A tyrosine in a loop rich in aromatic residues is the landmark of this site on a YopX protein domain-containing protein from Flavobacteriales. The binder is an antibody Fv. Every structure and binding effect described here comes from computation, not measurement.

Target: MTQWKFDSIIEEDKEHKIKGLNIWSHYWHCTDRKIEVRDPFEGQVYYFNEYEIDDGPEKVSFVAGEYANGKLGLYIKDELSGEKL

Starting design: VH: EVQLQESGPSLVKPSQTLSLTCSVTGDSITSGDWSWIRKFPGNKLEYMGYINYGGSAYYHPSLKSRISITRDTSKNQYYLQLNSVTTEDTATYYCARLPLDYWGQGTSVTVSS VL: DIVLTQSPATLSVTPGDSVSLSCRASQSVSLQRHWYQQKSHESPRLLIKYATFLVSGIPSRFSGSGSGTDFTLSINSVETEDFGMYFCQQGRKHPLTFGGGTKLEIK

Predicted complex (target, then binder):
Amino acid sequence: MTQWKFDSIIEEDKEHKIKGLNIWSHYWHCTDRKIEVRDPFEGQVYYFNEYEIDDGPEKVSFVAGEYANGKLGLYIKDELSGEKL
Amino acid sequence: EVQLQESGPSLVKPSQTLSLTCSVTGDSITSGDWSWIRKFPGNKLEYMGYINYGGSAYYHPSLKSRISITRDTSKNQYYLQLNSVTTEDTATYYCARLPLDYWGQGTSVTVSS
Amino acid sequence: DIVLTQSPATLSVTPGDSVSLSCRASQSVSLQRHWYQQKSHESPRLLIKYATFLVSGIPSRFSGSGSGTDFTLSINSVETEDFGMYFCQQGRKHPLTFGGGTKLEIK
């Protein structure tokens, strides 16, 4: 069962890598799927968009969106196998 | 620091193919997504297309029949070819990394007899 | 195609004024809304990426706000170096599109 977990607050001057890909240097394809997530502050529920970095053989997915406080959160898949994340 | 530099002819005749090169330094082109943009007389910007880090290209629908974006990872360069140009293709052409944070200096291309 | 409509087309101001530039999208562009400055004979320069992120090296007097359909670039206390063209841009859907621009000029 795949779940989305909070990874970090998105910051302009930091690398945000997902499976080795820096989100700042790639186009974000919006899938239009809304994903229920909880913020890392008080656990408030949000519905953020899923995005994909489109690569032919394999797509890299993440969830991102803006909290009420103006910060942007980044969420990644928490894989069931417990393999490298 | 990532740097982009356009090169190619400044004058092309109608019906010919416009060919431009973008040379990238400071990062590998396989670690980002790379685009071509042009600015027409009158300050109108048009996104033409991009090539992603895996080598797949995506094009503006109005250009799809005559545009090609390719790359050479060993030279760290990517290319624009625009076939069958007309005077309406006269513009300044830019290469830029998505999400358009690094731009080349631009190269002015005139299509004229 | 997502159409971006910028207003006003021209904004004449005195250095020290605070201004807001508007961009209206024909459909929501979510987080994928960006702002550029272009001075005469220069390449566009990214100011604001992904709605609100001020790009490193851009003065803090610039800020982005609004929604995926109606978003704003604000300049607090315009300086003489700020005069030029400003473009909004959407990255939500292909083809990626730019607004028609707002010219910020000295009064």

That tyrosine is Y27, flanked by H26 and W28. Binder residues are marked VH or VL, and unmarked residues are the target's. Numbering is sequential along each chain. Each round builds on, and is compared with, the best design so far, called the working design.

## Round 1

What follows from VH Y to W at position 58, VL L to E at position 54 and VL H to F at position 94? The first has no steady contact, the second grazes E12, and the third rests on Y27.

The ranking holds level, and the working design stays. Contacts are much as before, with VL F94 taking over on Y27, apparently an even exchange of rings.

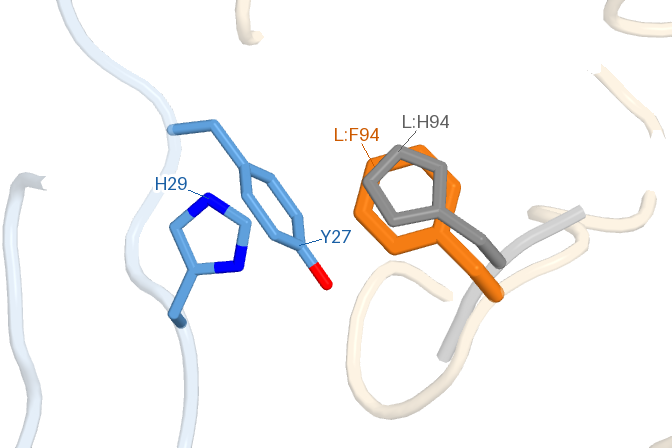
VL H to F at position 94 near Y27 and H29, with the old side chain gray, the new orange and the target blue. Dashes in these pictures mark polar contacts in a single prediction; the discussion ignores those that don't recur across predictions.

## Round 2

How do VH Y to R at position 53 and VL Y to S at position 50 fare? VH Y53 lies against L21, H26 and I53 through D55, hydrogen-bonding to D55. VL Y50 covers W24 and W28, bonding to the latter.

The pair ranks worse and is dropped. The model cannot place this binder with confidence. Removing two broad aromatic contacts at once may leave too little to seat it.

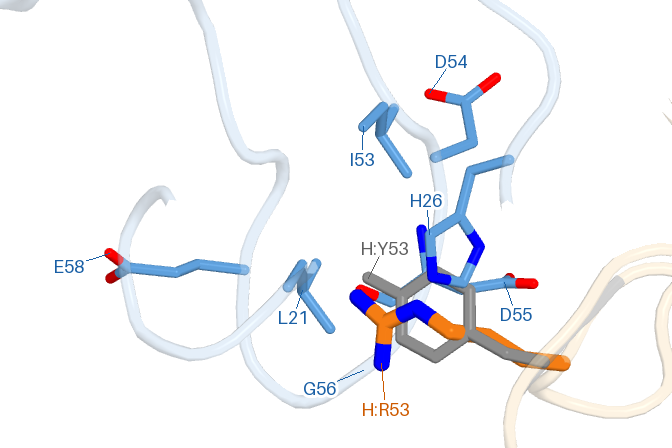
VH Y to R at position 53, with L21, H26, D54 and D55.

## Round 3

What about VH Y to F at position 50, VL S to D at position 30 and VL S to T at position 56? The originals hydrogen-bond to H29, Y51 and, through the binder's backbone, E12, respectively.

Predicted affinity is essentially unchanged, so none is kept. VH F50 gives up H29 to lean on Y27, VL D30 bonds to both N49 and Y51, and VL T56 bonds to E12. Gains and losses may cancel.

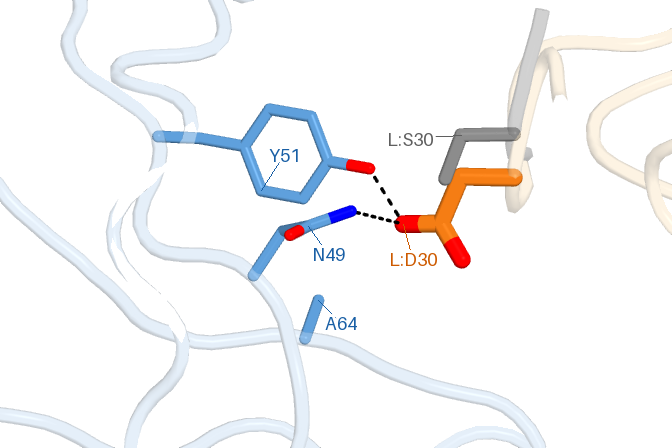
VL S to D at position 30, with N49, Y51 and A64.

## Round 4

What if VL S to D at position 30 comes with VH G to Y at position 32? The serine bonds to Y51, while the glycine only brushes S25 and H26.

This pair is expected to enhance affinity, and both join the working design. VH Y32 settles against S25, and VL D30 again bridges N49 and Y51, though VH S31 loses its backbone bonds. Added ring surface and a second polar partner could each contribute.

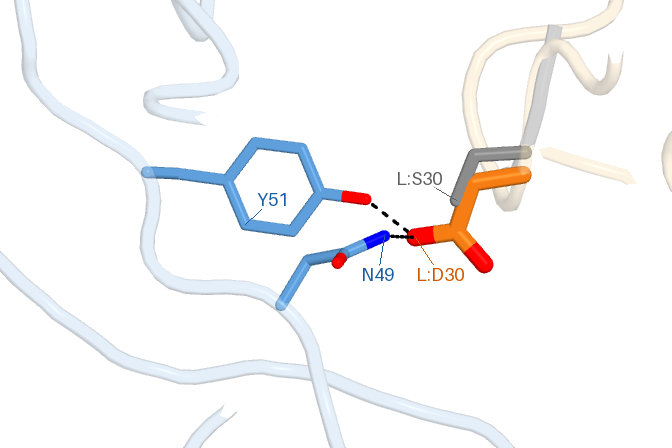
VL S to D at position 30, with N49 and Y51.

## Round 5

How does CDR-L1 respond to VL D to L at position 30 and VL Q to L at position 32? The aspartate bonds to N49 and Y51. The glutamine bonds to the W28 backbone and touches W28 and Y51.

A large predicted loss rules the pair out. VL L30 touches N49 and VL L32 touches Y51, but neither side chain can hydrogen-bond. The pose shifts and VL K49 loses its salt bridge to E12. This patch probably prefers polar partners.

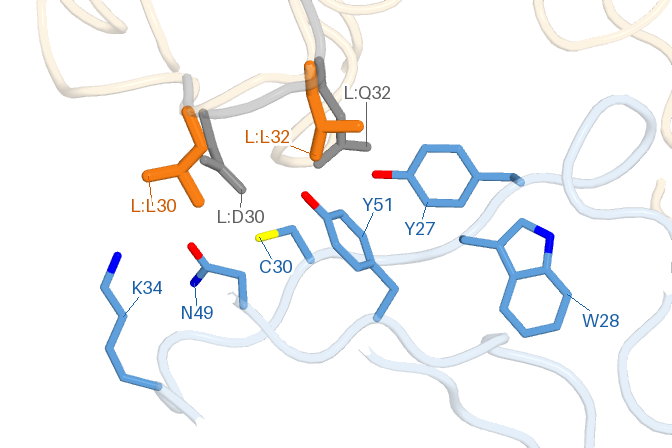
VL D to L at position 30 and Q to L at position 32, with W28, N49 and Y51.

## Round 6

What comes of VL K to Y at position 49 and VL Y to V at position 50? The framework lysine touches W24 and pairs with E12, and the tyrosine covers W24 and W28.

The variant performs about equally in silico and is not adopted. VL Y49 meets W24, and VL V50 still reaches both tryptophans, suggesting that nonpolar contact can suffice here. The E12 salt bridge and the VL Q32 bond to W28 disappear without a net cost.

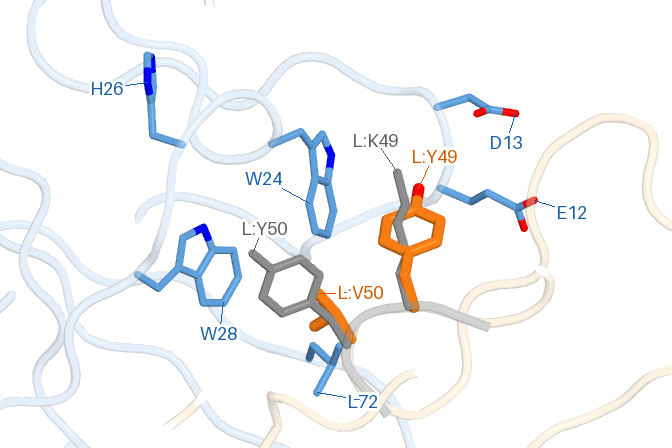
VL K to Y at position 49 and Y to V at position 50, with E12, W24 and W28.

## Round 7

What is the effect of VH S to N at position 56 and VL K to N at position 93? The serine skims D55, and the lysine skims Y27 and D32.

Binding is about as likely as before, by the model, and the working design stands. Both asparagines remain peripheral, which may explain why. New bonds from VH Y53 to D55 and VH Y58 to D54 bring no evident benefit.

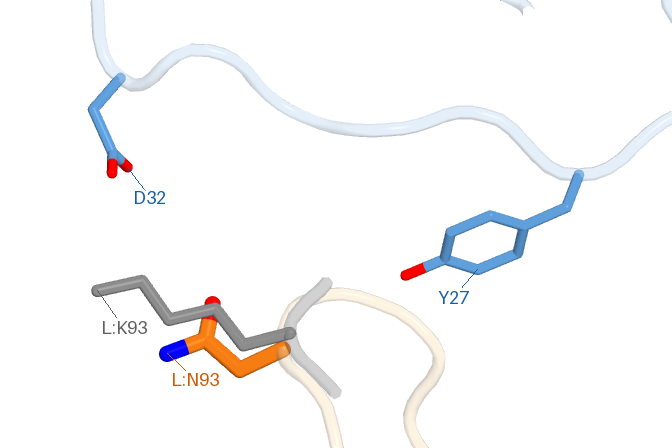
VL K to N at position 93, with Y27 and D32.

## Round 8

What happens with VH Y to R at both positions 32 and 53? The first ring rests on S25, the second on L21, H26, G56 and P57.

There is no clear predicted change, and neither is retained. VH R32 bonds to the S25 backbone and VH R53 forms a salt bridge with D54, perhaps offsetting the contacts VH D33 loses with H26 and Y27. Arginine at VH 53 is thus tolerated in this company, unlike in round 2.

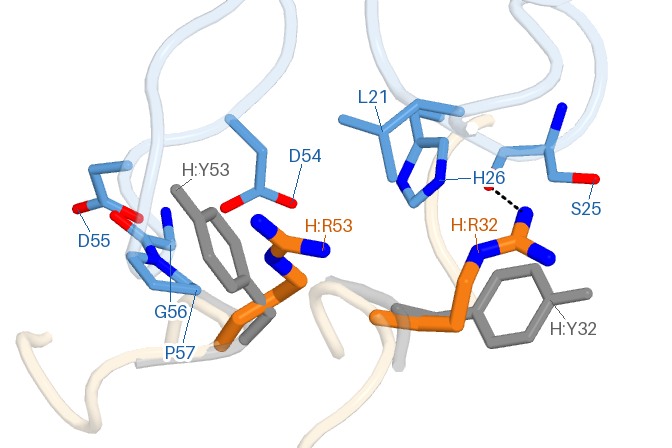
VH Y to R at positions 32 and 53, the old binder overlaid on the new pose, with S25, H26 and D54.

## Round 9

Where do VH Y to K at position 53, VL D to N at position 30 and VL R to Y at position 92 lead? The tyrosine spans L21, H26, G56 and P57, the aspartate bonds to N49 and Y51, and the arginine touches C30 and pairs with D32.

The trio ranks far worse and is discarded. VH K53 touches H26 and D55, VL N30 bonds only to N49, and VL Y92 keeps C30 without the salt bridge. Several weakened contacts may add up, but none can be singled out.

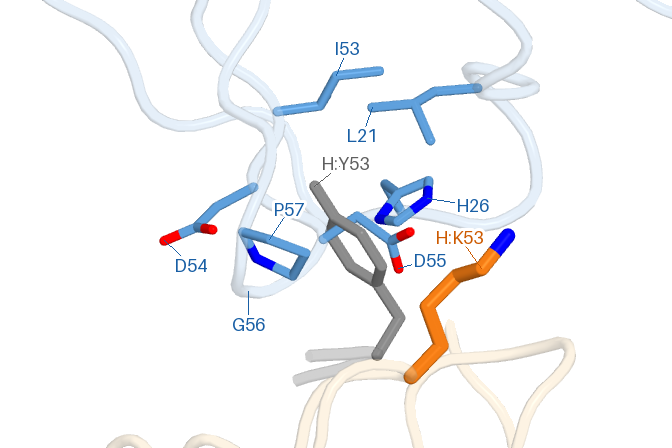
VH Y to K at position 53, with L21, H26 and D55.

## Round 10

How about VL Y to I at position 50 and VL R to L at position 92? These residues contact W24 and W28, and C30 and D32, respectively.

The model sees little difference, so the working design is unchanged. VL I50 keeps both tryptophans. VL L92 lies against C30 and Y51 while its backbone bonds to Y27, which may make up for the missing D32 salt bridge.

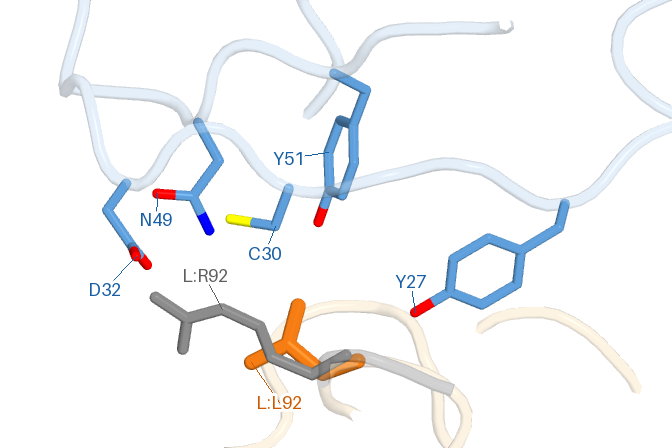
VL R to L at position 92, with Y27, C30, D32 and Y51.

## Round 11

What do VH Y to W at position 50 and VL H to R at position 94 bring? The tyrosine now hydrogen-bonds to D54, and the histidine sits on Y27.

Together they outperform the working design in silico and are carried forward. VH W50 meets Y27, VL R94 finds no steady partner, and VH Y53 and VH Y58 gain bonds to D55 and D54. The larger ring may suit Y27, though its effect is not isolated.

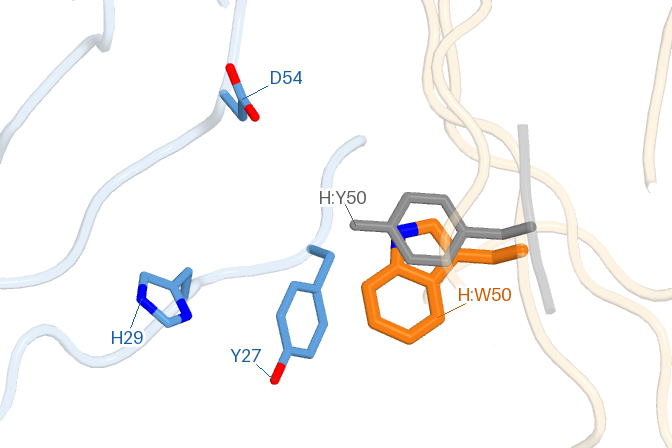
VH Y to W at position 50, with Y27, H29 and D54.

## Round 12

What results from VH D to H at position 33 with VL R to Y at position 92? The aspartate bonds to H26 and to the backbones of S25 and Y27. The arginine contacts C30 and D32.

The combination is expected to reduce affinity sharply and is set aside. VH H33 turns to H29, D54 and D55, VH W50 leaves Y27, and VL Y92 touches only C30. That tyrosine also appears in round 9, so it is a suspect, though never tested alone.

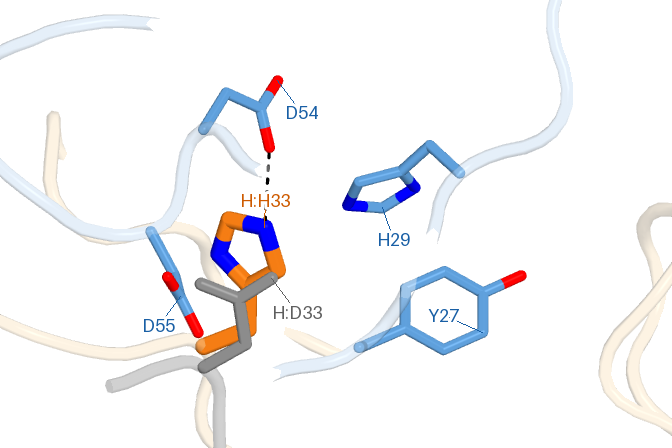
VH D to H at position 33, the old binder overlaid on the new pose, with Y27, H29, D54 and D55.

## Round 13

How do VH L to M at position 98, VH P to W at position 99 and VL F to M at position 53 play out? Both CDR-H3 residues graze W24, the leucine also S25 and Y27. The phenylalanine covers I10 through E12, W24 and L72.

This variant is less likely to bind, by the model, and is left behind. VH M98 and VH W99 both reach Y27, the latter bonding to the H26 backbone, and VL M53 keeps the same neighbors. However, three CDR-H2 bonds to D54 and D55 vanish, possibly because the bulkier CDR-H3 displaces that loop.

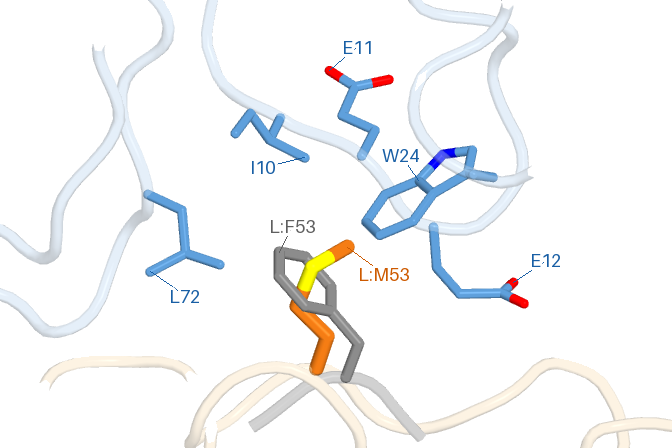
VL F to M at position 53, with I10, E11, E12, W24 and L72.

## Round 14

What of VH D to Y at position 33, VL G to D at position 91 and VL K to H at position 93? The aspartate bonds along S25 to Y27, the glycine backbone bonds to Y27, and the lysine has no steady contact.

The result is a predicted gain, and all three enter the working design. The pose shifts: VH Y33 lies against Y27, H29 and D55 and bonds to H29 and D54, while VH Y32 moves to H26 and VH W50 leaves Y27. VL D91 touches Y27, and VL H93 stays uninvolved. Tyrosine's mix of ring and hydroxyl plausibly suits this aromatic and acidic patch, but the credit is shared.

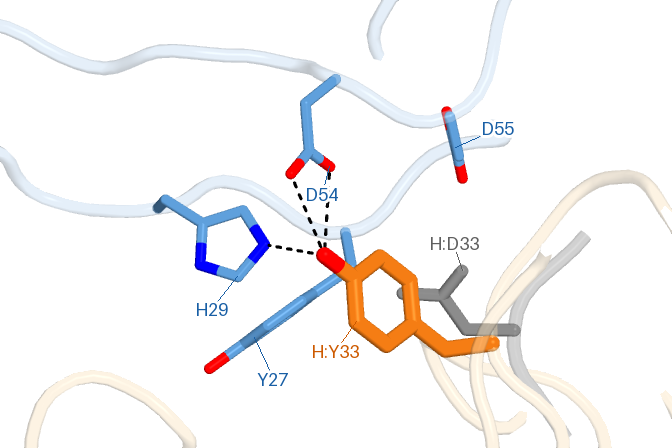
VH D to Y at position 33, the old binder overlaid on the new pose, with Y27, H29, D54 and D55.

## Round 15

What follows from VL D to S at position 30 and VL R to H at position 94, both starting residues? The aspartate bonds to N49 and Y51, and the arginine brushes H29.

The reversion underperforms in silico and is not kept. VL S30 makes both bonds and VL H94 grazes Y27, so local contacts explain little. Farther off, VH P99 leaves S25 and VL L54 loses its backbone bond to E12, though other contacts form.

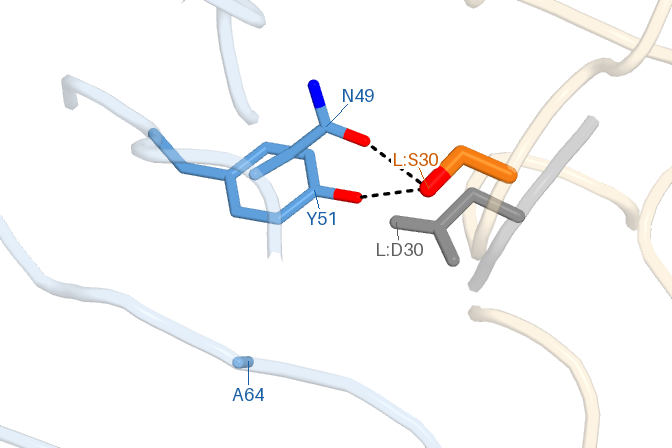
VL D to S at position 30, with N49, Y51 and A64.

## What does this target want?

The best design comes from round 14 and ranks far better than the start, with a confidently modelled interface. Its substitutions give VH Y32, Y33 and W50, and VL D30, D91, H93 and R94.

Final design: VH: EVQLQESGPSLVKPSQTLSLTCSVTGDSITSYYWSWIRKFPGNKLEYMGWINYGGSAYYHPSLKSRISITRDTSKNQYYLQLNSVTTEDTATYYCARLPLDYWGQGTSVTVSS VL: DIVLTQSPATLSVTPGDSVSLSCRASQSVDLQRHWYQQKSHESPRLLIKYATFLVSGIPSRFSGSGSGTDFTLSINSVETEDFGMYFCQQDRHRPLTFGGGTKLEIK

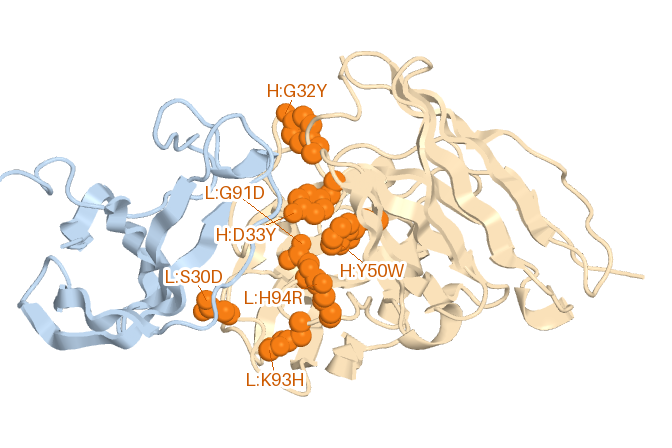
The final complex, with the target pale blue, the binder pale orange and substituted side chains as orange spheres.

The predictions favor tyrosines at VH 32, 33 and 53, providing rings for H26, Y27 and H29 and hydrogen bonds to D54. VH L98 and VL D91 also meet Y27, and VH P99 rests on S25 and H26. Tryptophan at VH 50 and arginine at VL 94 accompany a gain but lack steady final contacts.

Across W24, W28 and L72, the model favors nonpolar surface from VL L31, Y50 and F53, with valine or isoleucine tolerated at VL 50. Near N49 and Y51 it prefers polar side chains, VL D30 and Q32. VL R92 pairs with D32, although leucine is tolerated there.

The predictions argue against leucines at both VL 30 and 32, removing the VH 53 and VL 50 rings together, and the combinations containing tyrosine at VL 92 or a bulkier CDR-H3. Since substitutions always come in groups, these preferences remain inferences.